The binder covered a largely helical patch on the GTP-dependent dephospho-CoA kinase of Sulfodiicoccus acidiphilus, where hydrophobic side chains lay among lysine, arginine and glutamate residues. Every structure and binding effect described here is a prediction, not a measurement.

Target: MCFTPPSSMRPELSRPYGILFINDDALVSFLIRFNGVITVGDYVTSILRNRGVKPVLSVVDGTTRRVSFSSSITFQKEVRNPPSTISLEAFKVIAEALERRGGETIMVRGEEDMLVIPVLLLAPEGDVVVYGQPKAGAVALEVSQPMRWRASSLLRAMEVKEC

Starting nanobody: QVQLQESGGGLVQPGGSLRLSCAASGRTSNSLFESWFRQAPGKEREFVATAFPPADVTFYADSVQGRFTVSRDNAKNTVYLQMNSLKPEDTAVYYCAILDSSSRSSGYRYWGQGTQVTVSS

Structure prediction before any mutation:
């Protein structure tokens, strides 16, 4: 079973919500104020770990827009998440990892982009989600009641289908 | 170990209503998905509805949207399916199922035995 957005959601799903950073030092300085950092995407995970940030959870798909000789990522759990969907398994694996807060890396077979939604719904307030915005930089999105409400609204508009 | 027991099925006329209950015993973990499925004779089991308690949202199959409502009573550890405007095509055995965060398997770990719903004039 997967949550699948209708085509009418594509413009809303592409909008950057949160604070856009094009400078990595500014991003890292901003992140200090939060209780825990969660990364979604290979690029932001690599950048932040290289800067000494220790995310409580990282969600990656093992691919990058640029080939790198250091692109191997050690992971503790693997989950299937078909492109443009949110699988029920992804909710479960993310919930387990957020309960442990052990800095685990979840490897996604498929795409991880939409998994920002379950992270916002399952992470405690005071955490921050960092994800890549294509060709723009990195977005830092506080886990707050308004952002949870938006994530709930997006999920509520989706369809449940077999995947 | 969790045991699920459905109740509230029966015979009803088209346009009628029923409320199904799913009582859970022995469960102490947090639910991620509390779901209803149904299976008509000679057909595969199909998704009907689910609740996602962490965000307090519910989802429905297209065929039941606007007619069925999932709810829960935490004090009684019970999930409900309110079925209104029932149609003959809603005739099936209805099952409840729970996915929690502590399960080691993918998919629903706990299933009830089912309750029969028959919609006929």
């Amino acid at each position: 079973m997967c949550f699948t957005p209708p085509s009418s959601m594509r413009p809303e799903l592409s909008r950057p919500y949160g604070i856009l950073f094009i400078n990595d030092d500014a991003l890292v300085s901003f992140l200090i104020r939060f209780n825990g950092v969660i990364t979604v995407g290979d690029y932001v995970t690599s950048i932040l770990r290289n800067r000494g940030v220790k995310p409580v959870l990282s969600v990656v798909d093992g691919t990058t827009r640029r080939v790198s000789f250091s692109s191997s990522i050690t992971f503790q759990k693997e989950v299937r998440n078909p492109p443009s969907t949110i699988s029920l398994e992804a909710f479960k694996v993310i919930a387990e990892a957020l309960e442990r807060r052990g800095g685990e890396t979840i490897m996604v077979r498929g795409e991880e982009d939409m998994l920002v939604i379950p992270v916002l719904l399952l992470a405690p307030e005071g955490d921050v989600v960092v994800y890549g915005q294509p060709k723009a930089g990195a977005v830092a999105l506080e886990v707050s009641q308004p952002m949870r409400w938006r994530a709930s609204s997006l999920l509520r508009a989706m369809e449940v289908k077999e995947c | 170990q969790v045991q699920l027991q459905e109740s509230g099925g029966g015979l009803v006329q088209p346009g009628g209503s029923l409320r199904l209950s799913c009582a859970a015993s022995g469960r102490t973990s947090n639910s991620l998905f509390e779901s209803w499925f149904r299976q008509a004779p000679g057909k595969e089991r199909e998704f009907v509805a689910t609740a996602f308690p962490p965000a307090d949202v519910t989802f429905y199959a297209d065929s039941v949207q606007g007619r069925f409502t999932v709810s829960r009573d935490n004090a009684k550890n019970t999930v409900y399916l309110q079925m209104n405007s029932l149609k003959p095509e809603d005739t099936a055995v209805y099952y409840c199922a729970i996915l929690d965060s502590s399960s080691r398997s993918s998919g629903y770990r706990y299933w009830g035995q089912g309750t029969q719903v028959t919609v006929s004039s």

Numbering is sequential along each chain. Each trial made replacements in the template, the best nanobody up to that point, and was compared with it.

Trial 1 was A55V in CDR2, where alanine touched the target's L121. The binder bearing A55V was predicted to outperform the template. Valine kept that contact, probably covering more hydrophobic surface, and the binder's D100 gained a backbone hydrogen bond to the target's K92. A55V was carried forward.

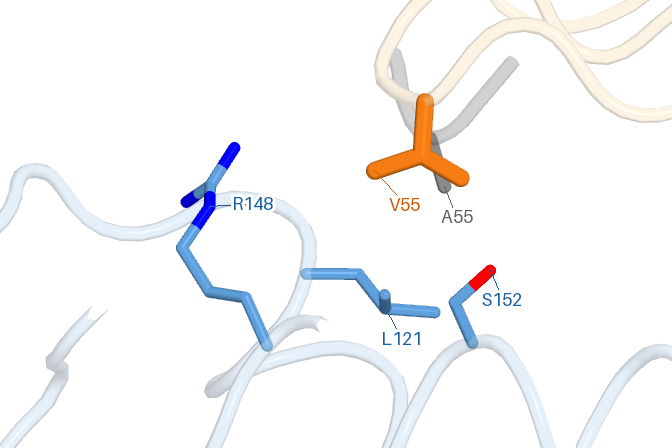
A55V with the target's L121, R148 and S152 (old side chain gray, new one orange, target residues blue). Here and below, any dashes link polar atoms that lie close in one sampled model; a bond that most other predictions lack is treated as absent in the text.

Trial 2 was F59W+S103R. F59 in CDR2 lay against the target's F3, L155, R156 and V160, while S103 in CDR3 made a backbone hydrogen bond to its K92. Computed binding deteriorated sharply. Tryptophan hydrogen-bonded to the L155 backbone but lost V160; arginine lost the K92 bond and approached the target's R100. Extra bulk or charge repulsion could have been responsible.

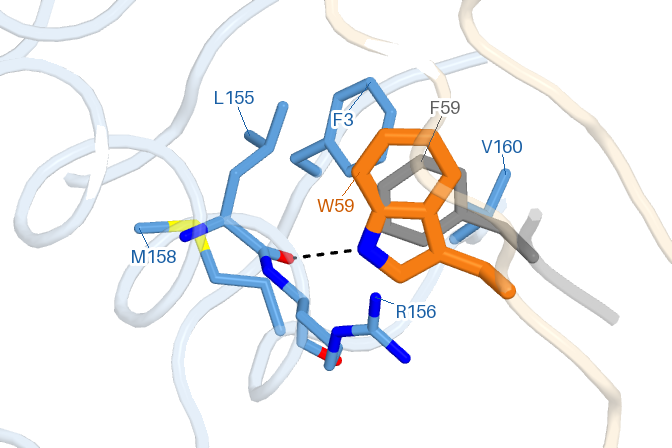
F59W with the target's F3, L155, R156 and V160.

Trial 3 was R109A, at a CDR3 position with no lasting target contact. The variant behaved as an improved binder in the model. Alanine made no steady contact either, but the binder's S103 gained a hydrogen bond to the target's K92, while its G107 lost one to the target's E89. The benefit was presumably indirect, perhaps through loop shape or reduced positive charge. R109A joined the template.

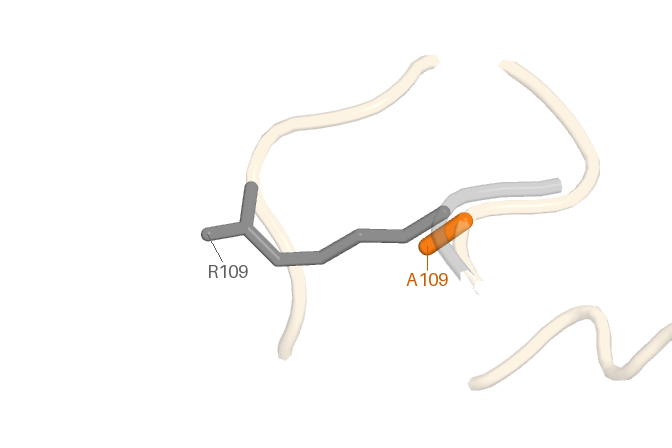
R109A, with no target residue near enough to draw.

Trial 4 was P54Y+S106K. P54 in CDR2 rested on the target's L122, and S106 in CDR3 grazed its E89 and K92. The binder bearing both fell far below the template in predicted binding. It docked differently, with tyrosine on the target's R156 and lysine on its P124. The larger side chains may not have fitted the original arrangement, though neither could be singled out.

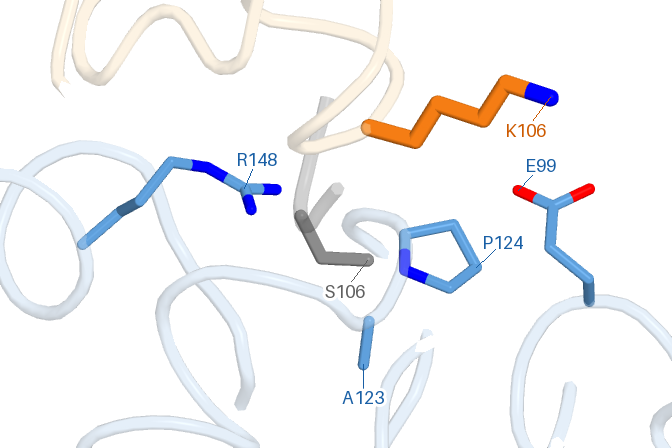
S106K with the target's E99, P124 and R148, the earlier binder overlaid on the new pose.

Trial 5 was L99E in CDR3, where leucine touched the target's L88 and K92. Modelled binding deteriorated greatly. Glutamate formed a salt bridge with K92 but lost L88, and the binder's D100 lost its backbone bond to K92. The ion pair apparently could not repay the loss of hydrophobic contact and the cost of shielding a carboxylate from water.

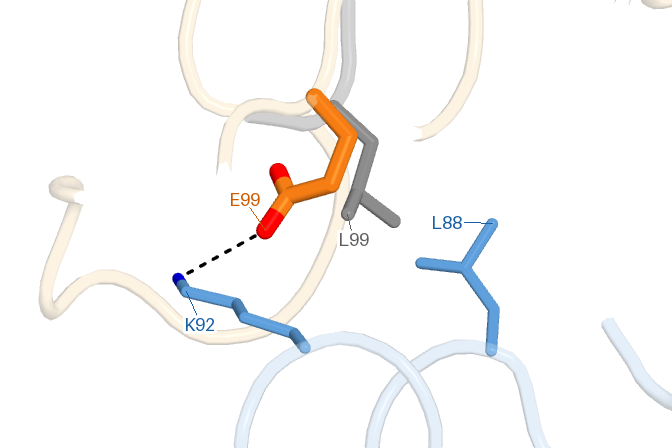
L99E with the target's L88 and K92.

Trial 6 was F52L in CDR2, where the ring met the target's F91 and L155. Variant F52L was predicted to be a severely compromised binder. Leucine reached only F91, and the binder's P54 and V55 lost the target's L122 and R148, respectively. The ring probably both filled this site and positioned the neighboring loop.

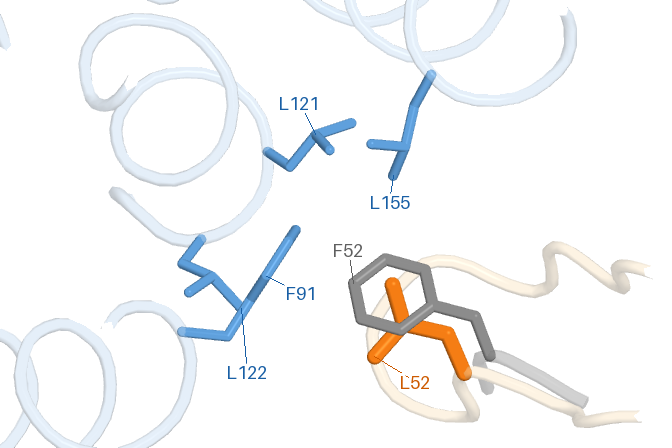
F52L with the target's F91, L121, L122 and L155.

Trial 7 was F33T in CDR1, where phenylalanine nestled among the target's F3, L88 and F91. The binder bearing F33T was computed to underperform the template by a wide margin. No reliable bound arrangement emerged, plausibly because a small, polar threonine left the hydrophobic cluster unfilled.

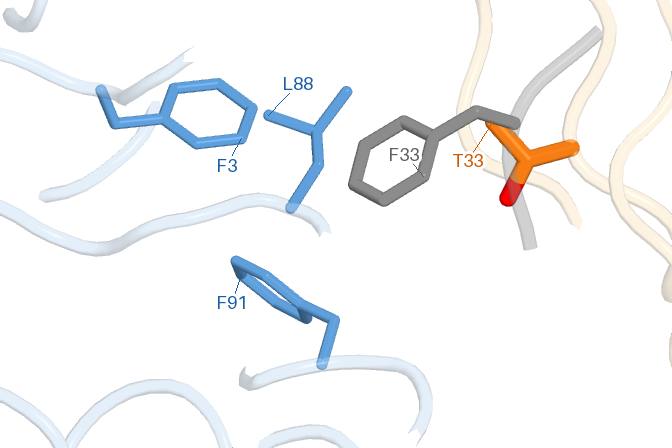
F33T on the earlier design's pose, with the target's F3, L88 and F91.

Trial 8 was L32G+F52I. L32 in CDR1 touched the target's K92 and A95, and F52 its F91 and L155. Predicted binding deteriorated steeply. Glycine held no contact, isoleucine kept only F91, and the binder shifted, its F33 leaving the target's F3 and L88 for K92. Trimming two hydrophobic side chains together likely unseated it.

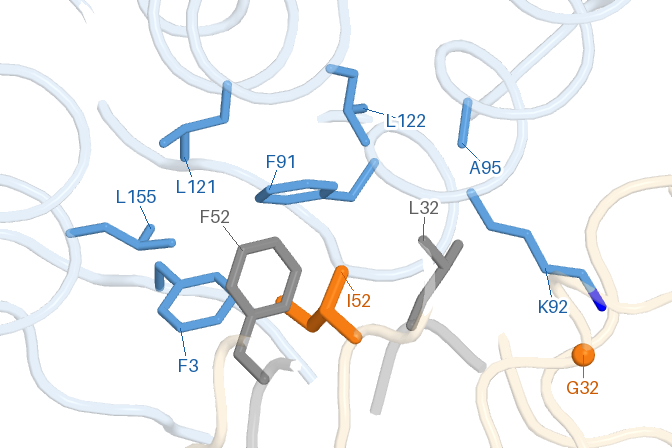
L32G+F52I with the target's F91, K92, A95 and L155.

Trial 9 was L99V, again replacing the leucine against the target's L88 and K92. In the model, the variant behaved as a binder roughly equivalent to the template. Valine preserved both contacts, and the binder's D100 gained a salt bridge with K92. Set beside L99E, this suggested that nonpolar character mattered more than exact size. The template kept leucine.

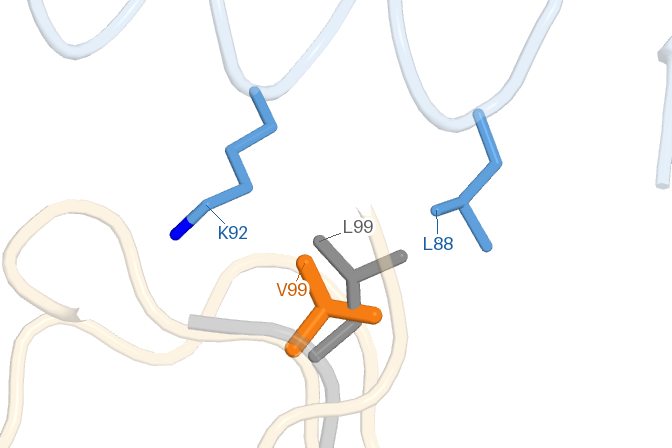
L99V with the target's L88 and K92.

Trial 10 was F33L+V55Y. F33 sat against the target's F3, L88 and F91, and V55 against its L121 and R148. The binder bearing this pair was predicted to do much worse than the template. It could not be placed with confidence; an underfilled site at 33 and crowding at 55 were both possible causes.

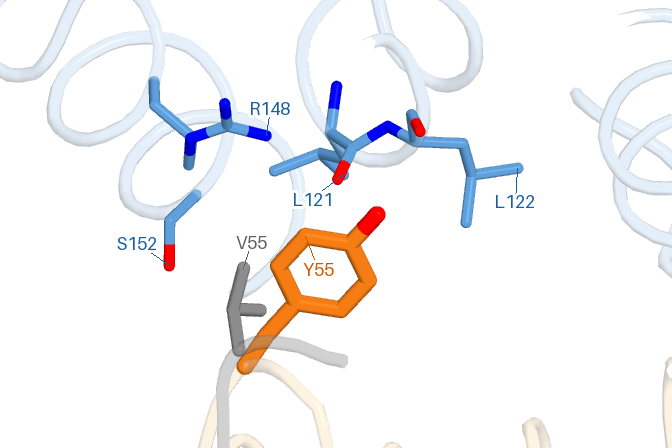
V55Y on the earlier design's pose, with the target's L121, L122 and R148.

Trial 11 was V57I+S106R. V57 in CDR2 leaned on the target's R156, while S106 only brushed its E89 and K92. Computed binding improved over the template. Isoleucine stayed on R156, perhaps covering more of its aliphatic stem. Arginine formed a salt bridge with E89 and a hydrogen bond to the target's E78 backbone, and the binder's D100 gained a salt bridge with K92. Either replacement might have helped, and both were carried forward.

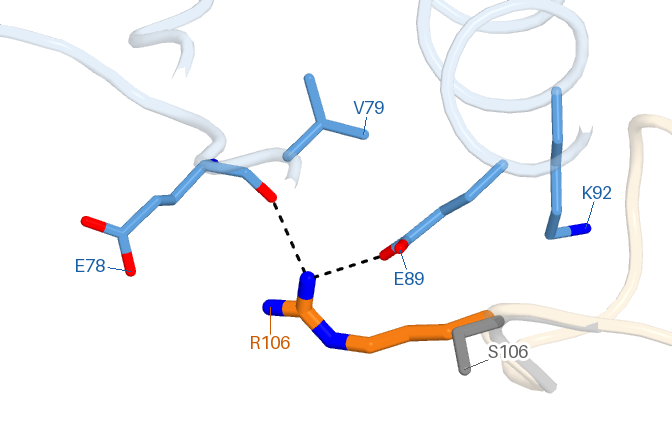
S106R with the target's E78, E89 and K92.

Trial 12 repeated F33T on the updated template, where the ring still touched the target's F3, L88 and F91. The variant was modelled as a badly compromised binder, again without a dependable pose. Gains elsewhere seemingly could not substitute for this ring.

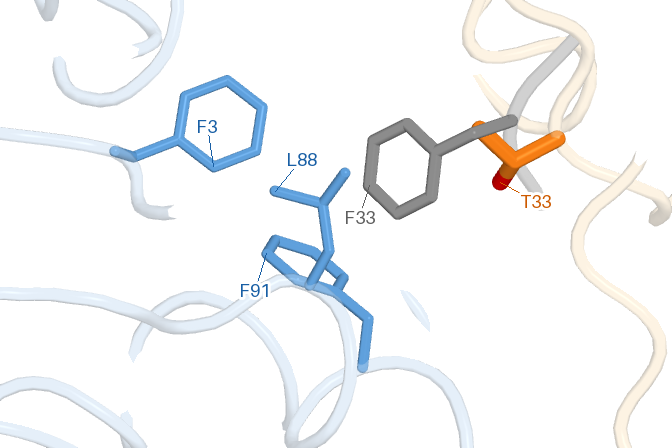
F33T overlaid on the template's pose, with the target's F3, L88 and F91.

Trial 13 was R106A, removing the arginine bonded to the target's E89 and E78 backbone. The binder bearing R106A was predicted to perform like the template. Alanine still touched E89 but made neither bond. Those polar contacts therefore seemed to add little, hinting that V57I mattered more in trial 11, though it was never tried alone. The template kept arginine.

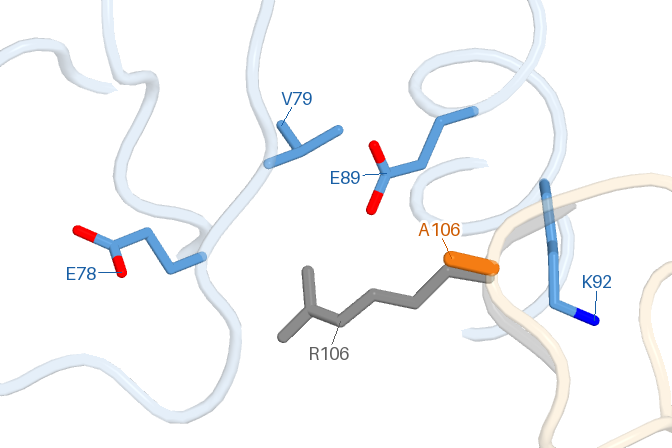
R106A with the target's E78, E89 and K92.

Trial 14 was F33L alone, at the site lined by the target's F3, L88 and F91. Computed binding deteriorated drastically, and no trustworthy pose was found. Hydrophobicity alone appeared insufficient without the ring's size and flat shape. F33L could thus account for trial 10, leaving the effect of V55Y unknown.

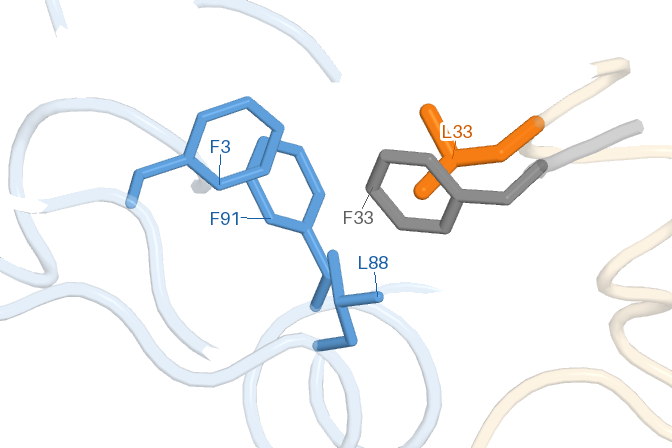
F33L on the earlier design's pose, with the target's F3, L88 and F91.

Trial 15 was F52I alone, where the ring now touched the target's F91, L121 and L155. Variant F52I was predicted to be a compromised binder. Isoleucine traded those contacts for the target's F3, and the binder's P54 and V55 again lost L122 and R148. Like leucine, it probably lacked the ring's reach.

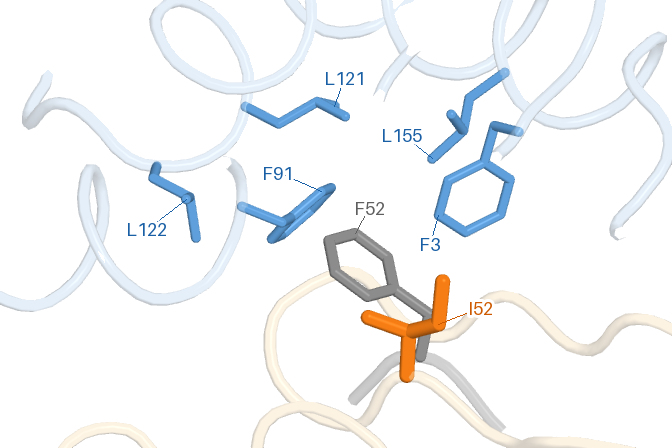
F52I with the target's F3, F91, L121 and L155.

Trial 16 was F52M+Y108L. F52 contacted the target's F91, L121 and L155, and Y108 in CDR3 its L88. The binder bearing both was predicted to underperform the template heavily, with no credible docking arrangement. Losing the ring at 52 was a likely contributor, given the earlier trials, but the share of Y108L was unresolved.

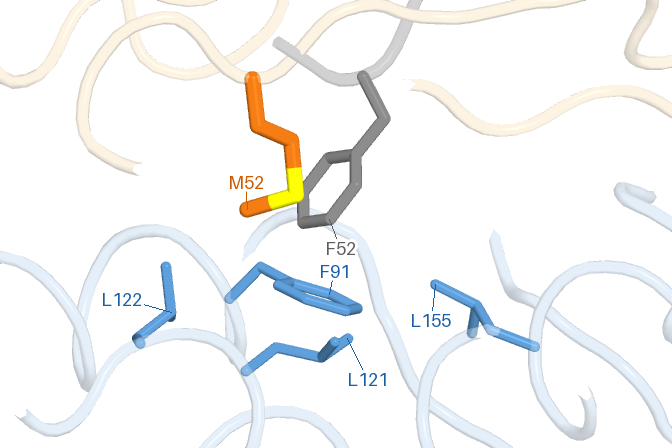
F52M on the earlier design's pose, with the target's F91, L121 and L155.

The best design overall was the template from trial 11, carrying A55V+V57I+S106R+R109A. It was predicted to bind far better than the starting nanobody, with a confidently modelled interface.

Final nanobody: QVQLQESGGGLVQPGGSLRLSCAASGRTSNSLFESWFRQAPGKEREFVATAFPPVDITFYADSVQGRFTVSRDNAKNTVYLQMNSLKPEDTAVYYCAILDSSSRSRGYAYWGQGTQVTVSS

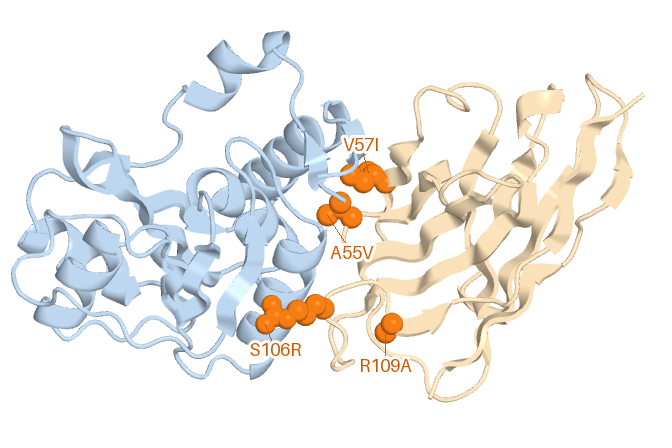
The final complex, with the target pale blue, the binder pale orange and side chains differing from the start as orange spheres.

Against this target, the predictions favored phenylalanine at binder positions 33 and 52, covering the target's F3, L88, F91, L121 and L155. The binder's L32, P54, F59 and Y108 extended that contact, though each was changed only in combination. Modestly larger aliphatic residues were favored at 55 and possibly 57, leucine or valine at 99, and alanine over arginine at 109. The binder's D100, S103 and S105 surrounded the target's K92 with polar contacts, while position 106 accepted arginine or alanine. The predictions argued against shrinking either central ring, and against giving up hydrophobic contact at 99 for a salt bridge.